Interviewer: What is the target, and where does the binder sit?

Designer: It is a DUF736 domain-containing protein from Alphaproteobacteria. The site combines a hydrophobic strand surface with the N-terminus and arginine-rich loops. Every structure and binding effect here comes from computation, with nothing measured.

Interviewer: The target sequence is: MSIIGTFTPTKDGGWTGTIRTLTIDVKARFVPNDNRDNDRAPDFRVFAGRSELGAAWRERTSGENPRDYLSVRLDDPSMVEPISAAMFEAADGGMAQLVWTRRRLE

The starting helical minibinder, our first baseline, is: NRRLRRYYRRQFRRFQRQLRRLYRQFRRNGYDRAYFNQFLAAADALEASGLSYYLTDEQYKWLLGIYMRFMDELQ

The two are predicted to dock like this:
């Protein structure tokens, strides 16, 4: 598991920060999605500049003391396959971490 | 392949037991960061073995859950 980004809240209920991997180094924004036409619509859209990188959905962890998090999917024509990650707000509030683990998307 | 699925399920259960033990030790020893470092090393080993690639959604959510339990005490 590795941290691939750090984010701070924005006034509109979204997040802004940086995604940094070996091949990705971008400033990104999580923008609340007001266009929820169905239950499968994302809760956030993710942008880097003018490019939409992906989306995020509210989820909860399993086990003892479940926590809310954002399930994040990033996809771009330059990527071999989509990136799946989870974003957690720190307990002190005001920062969030984007955590990546290598796994298959089902 | 039914045999591979059973193998991965068994290995993940062993991994879960290891992490639960680490968290108990973490709690019993004043939330010493050394136990979180052992968690990270165990997660790296899971990734290196290829087992993390085959996590189910439920297993993944469980792993995220215990990660957050560690992080909550370290902040």
């Amino acid at each position: 598991m590795s941290i691939i980004g750090t984010f701070t809240p924005t006034k509109d209920g979204g997040w802004t920060g940086t995604i940094r991997t070996l091949t990705i180094d971008v400033k990104a924004r999580f923008v609340p999605n007001d266009n929820r036409d169905n239950d499968r619509a994302p809760d956030f859209r993710v942008f880097a500049g003018r490019s939409e990188l992906g989306a995020a959905w509210r989820e909860r962890t399993s086990g003892e003391n479940p926590r809310d998090y954002l399930s994040v999917r990033l996809d771009d024509p330059s990527m071999v396959e989509p990136i799946s990650a989870a974003m957690f707000e720190a307990a002190d509030g005001g920062m969030a971490q984007l955590v990546w683990t290598r796994r298959r998307l089902e | 392949n039914r045999r591979l699925r059973r193998y991965y399920r068994r290995q993940f259960r062993r991994f879960q037991r290891q992490l639960r033990r680490l968290y108990r030790q973490f709690r019993r020893n004043g939330y010493d960061r050394a136990y979180f470092n052992q968690f990270l090393a165990a997660a790296d080993a899971l990734e290196a073995s290829g087992l993390s690639y085959y996590l189910t959604d439920e297993q993944y959510k469980w792993l995220l859950g215990i990660y957050m339990r560690f992080m909550d005490e370290l902040q």

In F39K/E47Q/L64F/Q75R, the original binder residues touch the target's Met1, Arg102, Tyr69/Ala86/Phe88 and Ala90/Ala91, respectively. Would these mutations strengthen binding?

Designer: No, predicted binding is far weaker, with no reliable pose. Lost hydrophobic packing, a lost salt bridge or crowding could each contribute.

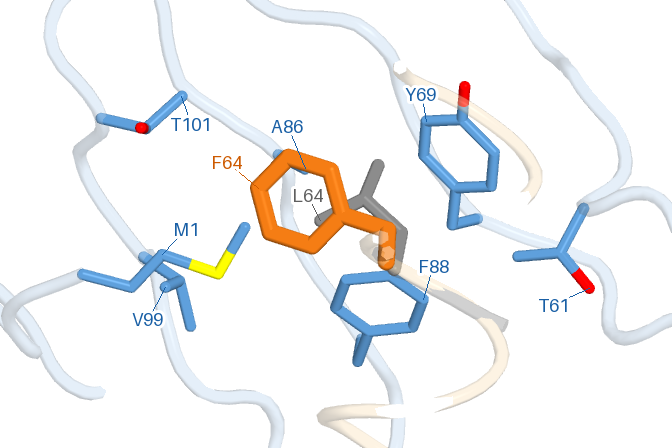
L64F near target Tyr69, Ala86 and Phe88, with the old side chain gray, the new one orange and target residues blue. The close-ups each come from a single predicted structure, whose polar contacts are dashed; the description keeps to bonds found in a majority of the models.

Interviewer: Take G65T/M68F/R69Q/Q75H. Binder Gly65 grazes target Thr61 and Ser62, Met68 packs against target Arg67 and Phe88, Arg69 pairs with target Glu64, and Gln75 hydrogen-bonds to target Ala91. Does binding improve?

Designer: No, it is predicted to decline. Phe68 adds target Thr61, but positions 69 and 75 disengage, and binder Lys61 loses its hold on target Thr61 and Ser62. That loop may be disturbed.

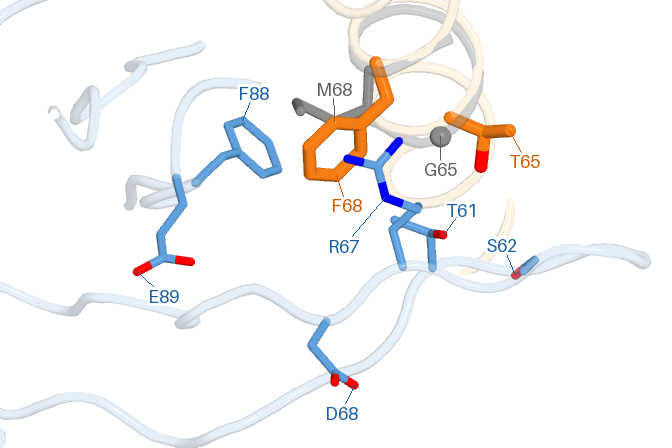
M68F and G65T near target Thr61, Ser62, Arg67 and Phe88.

Interviewer: In Y53L, the binder's loop tyrosine lies against target Arg103 and Arg104, with a backbone hydrogen bond to the latter. Better or worse?

Designer: Better, by prediction, so Y53L joins the baseline. The backbone bond goes, as does binder Gln75's bond to target Ala91, but leucine contacts target Arg102 as well. It probably fits the arginines' hydrocarbon stems better.

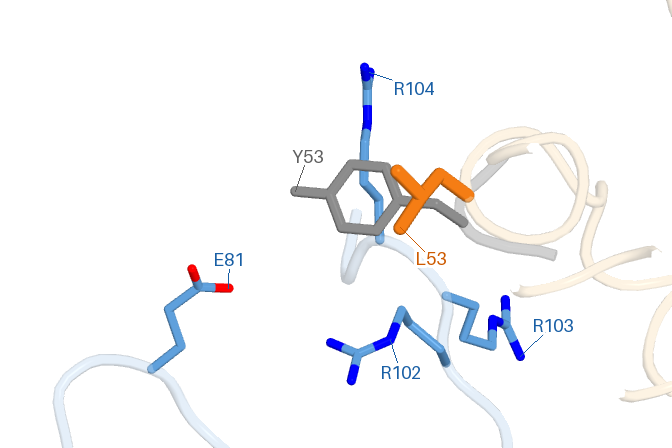
Y53L near target Arg102, Arg103 and Arg104.

Interviewer: Binder Leu63 and Tyr67 touch target Met1, Tyr67 also meets target Val99, and Tyr54 and Met71 only brush the target. Would Y54W/L63I/Y67V/M71T strengthen binding?

Designer: No, modelled binding is much weaker and the pose uncertain. Three beta-branched residues in one helix may destabilize it, though no mutation is isolated.

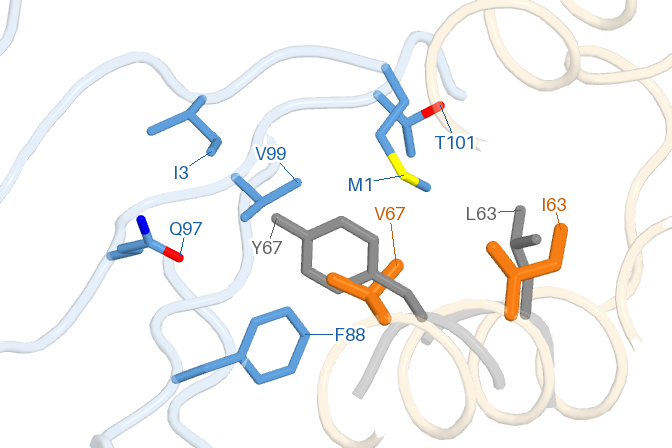
Y67V and L63I near target Met1, Ile3 and Val99.

Interviewer: Does Y67T alone, replacing the ring against target Met1 and Val99, improve on the baseline?

Designer: No, predicted binding declines. Threonine keeps target Met1 but loses Val99, and binder Ala43 leaves Met1. Despite new contacts elsewhere, threonine seems too small for this patch.

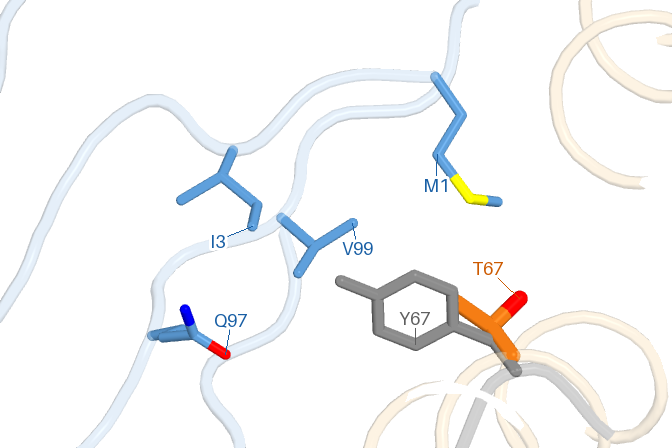
Y67T near target Met1 and Val99.

Interviewer: Binder Asp72 forms a salt bridge with target Arg67. Is D72E worth ordering?

Designer: Its predicted binding is about the same, so the baseline stays. Glutamate keeps the bridge and adds packing, suggesting either acid reaches this flexible arginine.

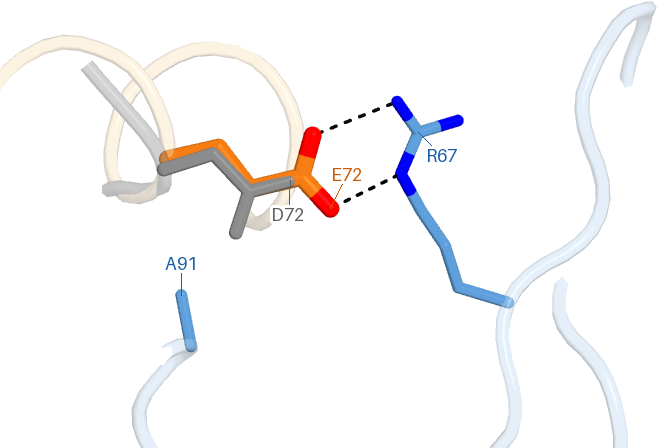
D72E near target Arg67.

Interviewer: Binder Met68 rests on target Arg67 and Phe88. Would M68I bind more strongly?

Designer: No, computed binding stays level. Isoleucine keeps both partners and seems an adequate hydrophobic substitute, although binder Arg69 loses its bridge to target Glu64.

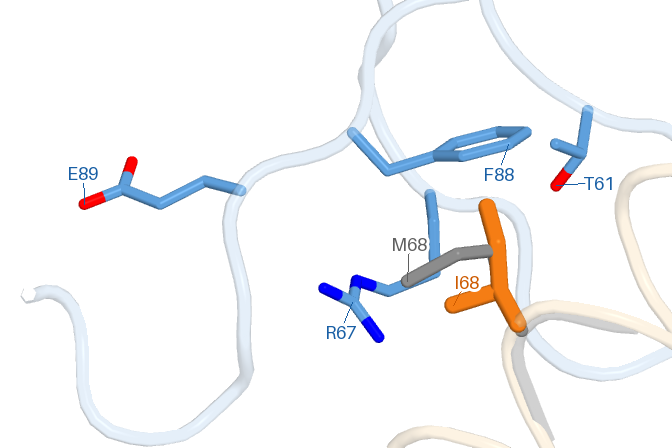
M68I near target Arg67 and Phe88.

Interviewer: Y67M again replaces the tyrosine on target Met1 and Val99. Any improvement?

Designer: No, predicted binding declines. Methionine keeps both and adds target Phe88, so the contacts don't explain it. A rigid ring may fill the space better than a flexible chain.

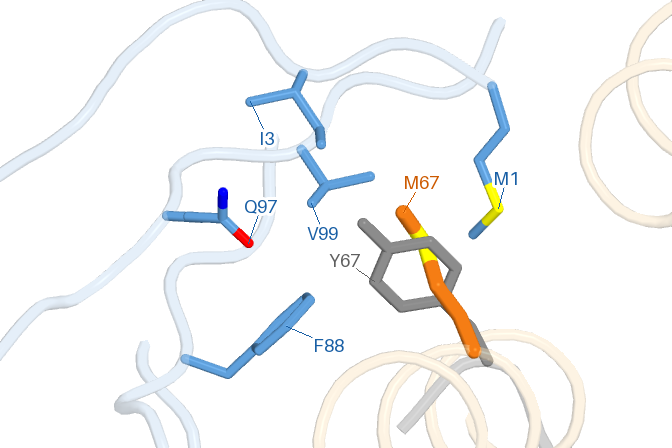
Y67M near target Met1, Phe88 and Val99.

Interviewer: Consider Y54H/L63D/Y67F/R69Q. Binder Tyr54 skims target Arg104, Leu63 and Tyr67 cover target Met1, and Arg69 pairs with target Glu64. Better or worse?

Designer: Worse, in the prediction. Phe67 keeps tyrosine's contacts, but His54 and Gln69 are unengaged, binder Phe39 and Ala43 leave target Met1, and binder Ser52 loses its bond to target Arg102. Aspartate against methionine is one plausible culprit.

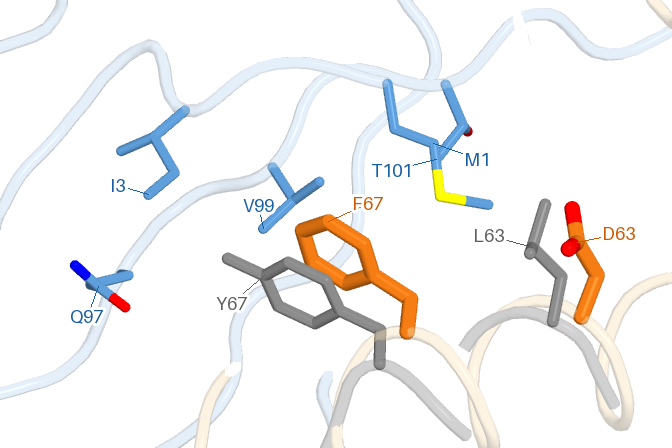
Y67F and L63D near target Met1, Val99 and Thr101.

Interviewer: Binder Leu64 sits on target Tyr69, Ala86 and Phe88. Would L64P strengthen binding?

Designer: No, it is expected to weaken greatly. Contact with target Ala86 goes, along with hydrogen bonds from binder Glu47 and Ser52. Proline lacks the amide hydrogen a helix needs, so it probably distorts the main binding helix.

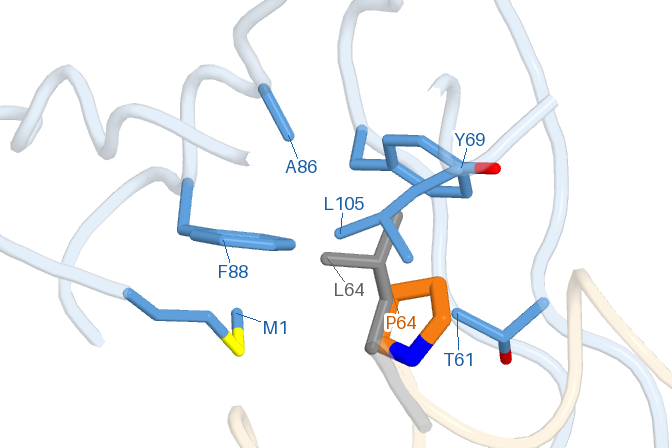
L64P near target Tyr69, Ala86 and Phe88.

Interviewer: Binder Lys61 pairs with target Glu59, packs on target Thr61 and bonds to target Ser62 through the backbone. Does K61R improve binding?

Designer: No, the predictions are on a par. Arginine loses the salt bridge and keeps the rest, suggesting the bridge contributes little.

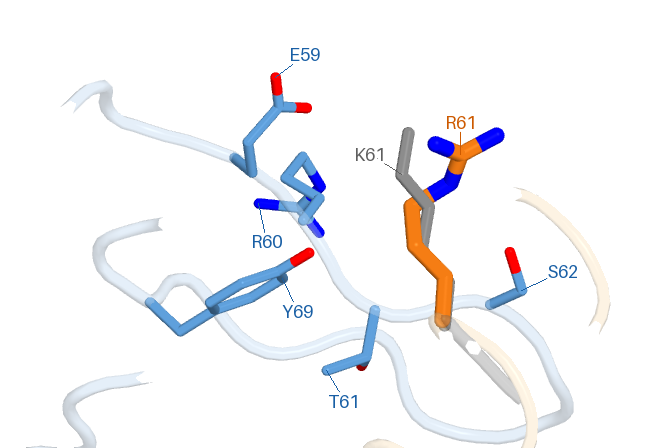
K61R near target Glu59, Thr61 and Ser62.

Interviewer: Binder Leu63 lies against target Met1. Is L63R better or worse?

Designer: Worse; modelled binding drops. Arginine still touches target Met1, but binder Glu47 loses its hydrogen bond to that residue's backbone. Charge probably suits this hydrophobic spot poorly, as aspartate also hinted.

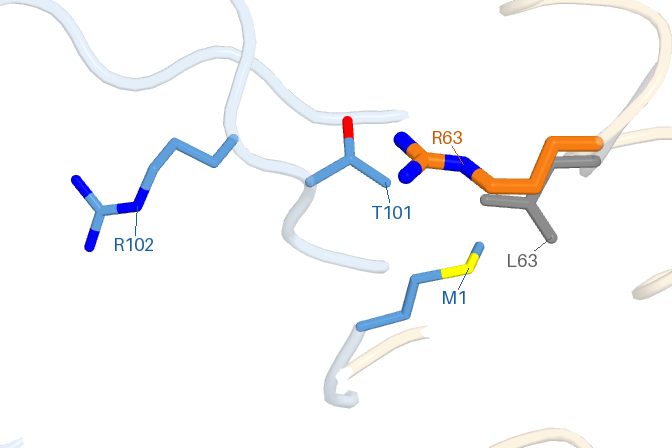
L63R near target Met1, Thr101 and Arg102.

Interviewer: Binder Asp57 pairs with target Arg103. Would D57E strengthen binding?

Designer: Yes, it is predicted to, and D57E enters the baseline. The salt bridge is the same, so contacts alone don't explain the gain. Glutamate's longer reach or greater helix preference might.

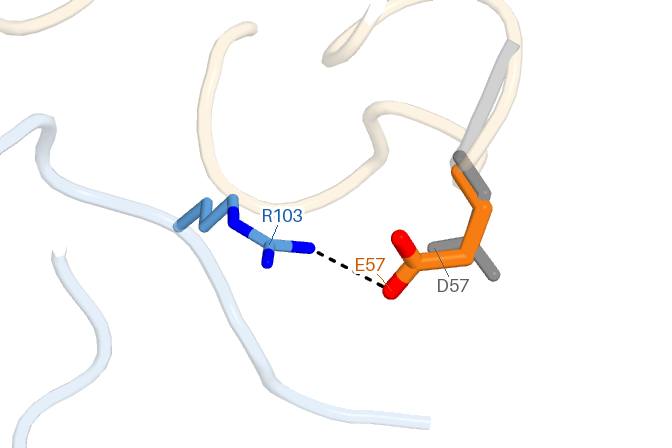
D57E near target Arg103.

Interviewer: On this baseline, does M68I, replacing the methionine on target Arg67 and Phe88, improve binding?

Designer: No, predicted binding is again comparable. Both contacts persist, while binder Arg69 stops packing on target Glu64. Either aliphatic side chain appears to serve.

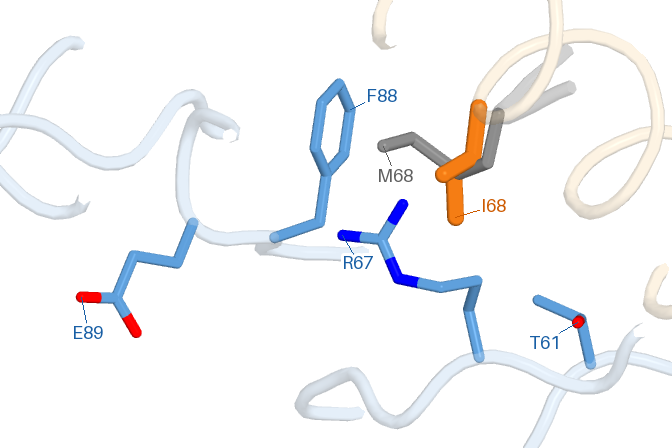
M68I near target Arg67 and Phe88.

Interviewer: Binder Phe39 and Leu63 touch target Met1, Ser52 hydrogen-bonds to target Arg102's backbone, and Glu58 to target Ser62. Is F39M/S52F/E58Q/L63V better or worse?

Designer: Far worse, as computed. Met39 and Val63 all but abandon target Met1, Phe52 trades the hydrogen bond for packing on target Thr101, and Gln58 keeps a backbone bond to target Ser62. Uncovering Met1 and losing serine's hydroxyl may both matter.

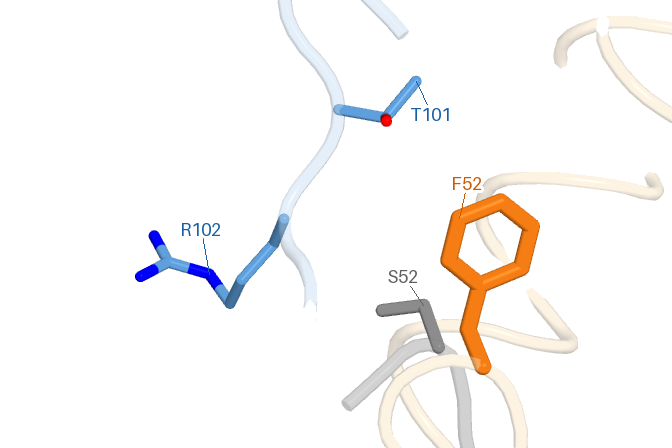
S52F near target Thr101 and Arg102.

Interviewer: Y60I/K61L/L64V/Y67E changes binder Tyr60 on target Arg103, Lys61 on the target's Ser62 loop, and Leu64 and Tyr67 on the hydrophobic strands. Would binding strengthen?

Designer: No, predicted binding falls sharply, and no dependable pose emerges. Shrinking the central leucine while putting charge on a hydrophobic patch probably undermines the core.

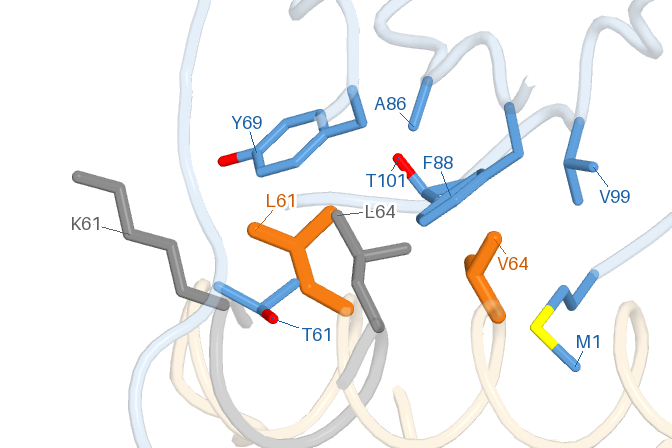
L64V and K61L near target Thr61, Tyr69, Ala86 and Phe88.

Interviewer: Binder Leu53 and Tyr60 meet the target's arginine loop, Tyr67 covers target Met1 and Val99, and Gln75 bonds to target Ala91. Does L53H/Y60N/Y67R/Q75H improve binding?

Designer: No, the predicted decline is large, with no trustworthy pose. Three packing residues become more polar together, a plausible cause, though their shares are unknown.

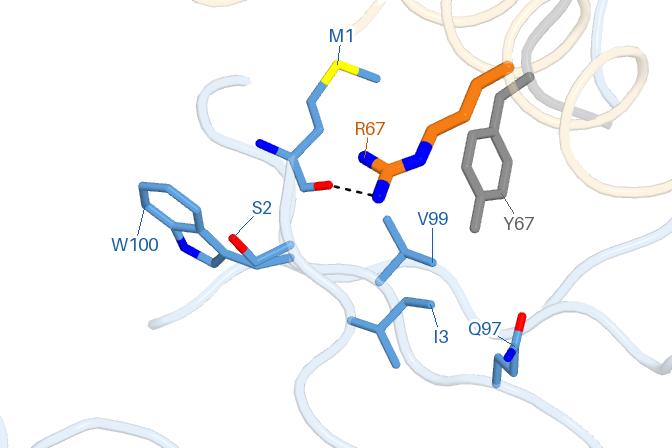
Y67R near target Met1, Ile3 and Val99.

Interviewer: In Y8L/L19Q/L63Y/R69Q, binder Tyr8 and Leu19 have no lasting target contact, Leu63 touches target Met1, and Arg69 pairs with target Glu64. Better or worse?

Designer: Better, by prediction, and all four enter the baseline. Tyr63 spans target Met1 and Thr101, Gln69 just grazes target Asn65, and Leu8 and Gln19 stay clear. Binder Glu47 shifts its packing from target Arg102 to Thr101, Trp62 gains a backbone bond to target Ser62, and Phe39 and Ala43 leave target Met1. The broader ring may help, but no trial isolates it.

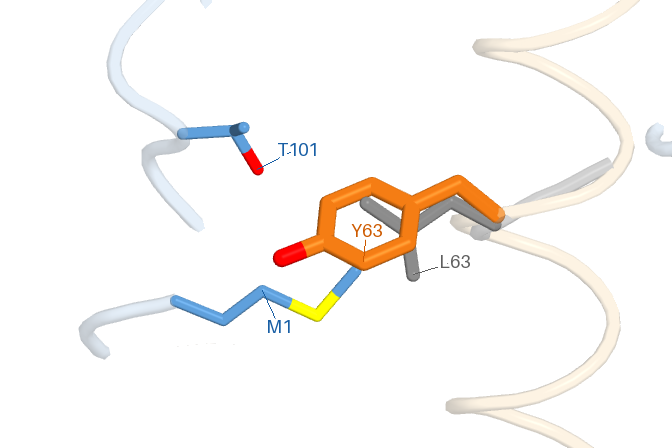
L63Y near target Met1 and Thr101.

Interviewer: Binder Glu47 and Tyr63 both contact target Met1 and Thr101, Gln69 grazes target Asn65, and Gln75 is now free. Would E47K/Y63F/Q69Y/Q75L strengthen binding?

Designer: No, modelled binding is much weaker. Lys47 sits near target Arg102, Phe63 loses target Thr101, and binder Ser52 and Trp62 lose their hydrogen bonds. Tyr69 bonds to target Asn65, while Leu75 scarcely reaches target Gln97. Charge repulsion is a likely contributor.

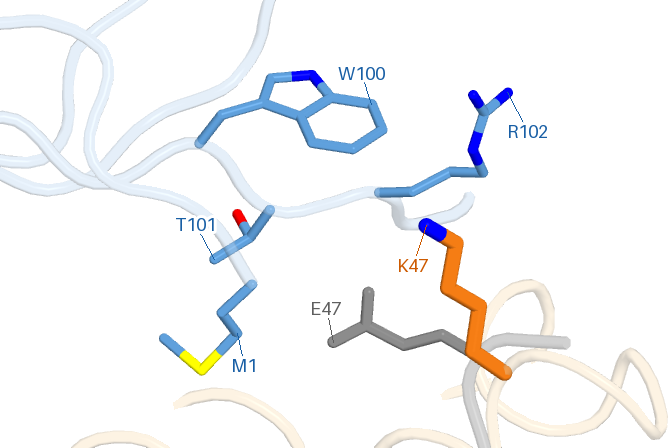
E47K near target Met1, Thr101 and Arg102.

Interviewer: Which design comes out best overall?

Designer: The one carrying Y8L/L19Q/Y53L/D57E/L63Y/R69Q. It is predicted to bind far better than the start, with a confidently modelled interface. Its sequence is: NRRLRRYLRRQFRRFQRQQRRLYRQFRRNGYDRAYFNQFLAAADALEASGLSLYLTEEQYKWYLGIYMQFMDELQ

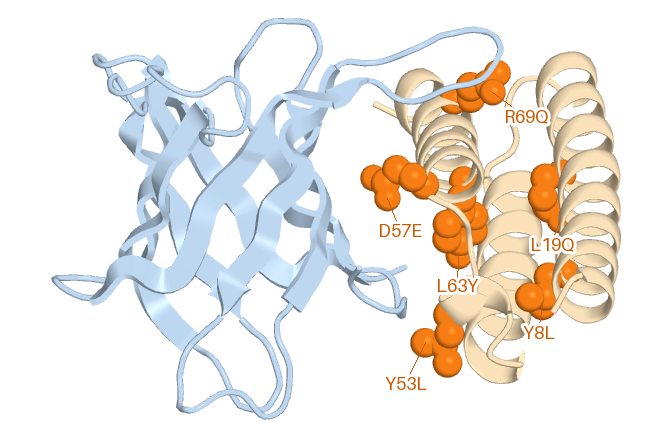
The final complex, with the target pale blue, the binder pale orange and side chains that differ from the start as orange spheres.

Interviewer: What does this target want from a binder?

Designer: The predictions favor an unbroken helix with a hydrophobic face: binder Leu64 on target Tyr69, Ala86 and Phe88, Tyr67 on target Met1 and Val99, and methionine or isoleucine at 68 on target Phe88. Tyr63 fits over target Met1 and Thr101, though its support comes from a combined change.

Along the target's Arg102 to Arg104 loop, they favor binder Leu53 and Glu57, with Ser52 and Tyr60 retained. Binder Glu47 holds the backbone of target Met1, either acid at 72 pairs with target Arg67, and lysine or arginine at 61 meets the target's Ser62 loop.

They disfavor proline at binder position 64, small or flexible replacements at 67 and charge at 63. On evidence from combined mutations only, they also argue against charge at 67, lysine at 47 and a bulky residue at 52.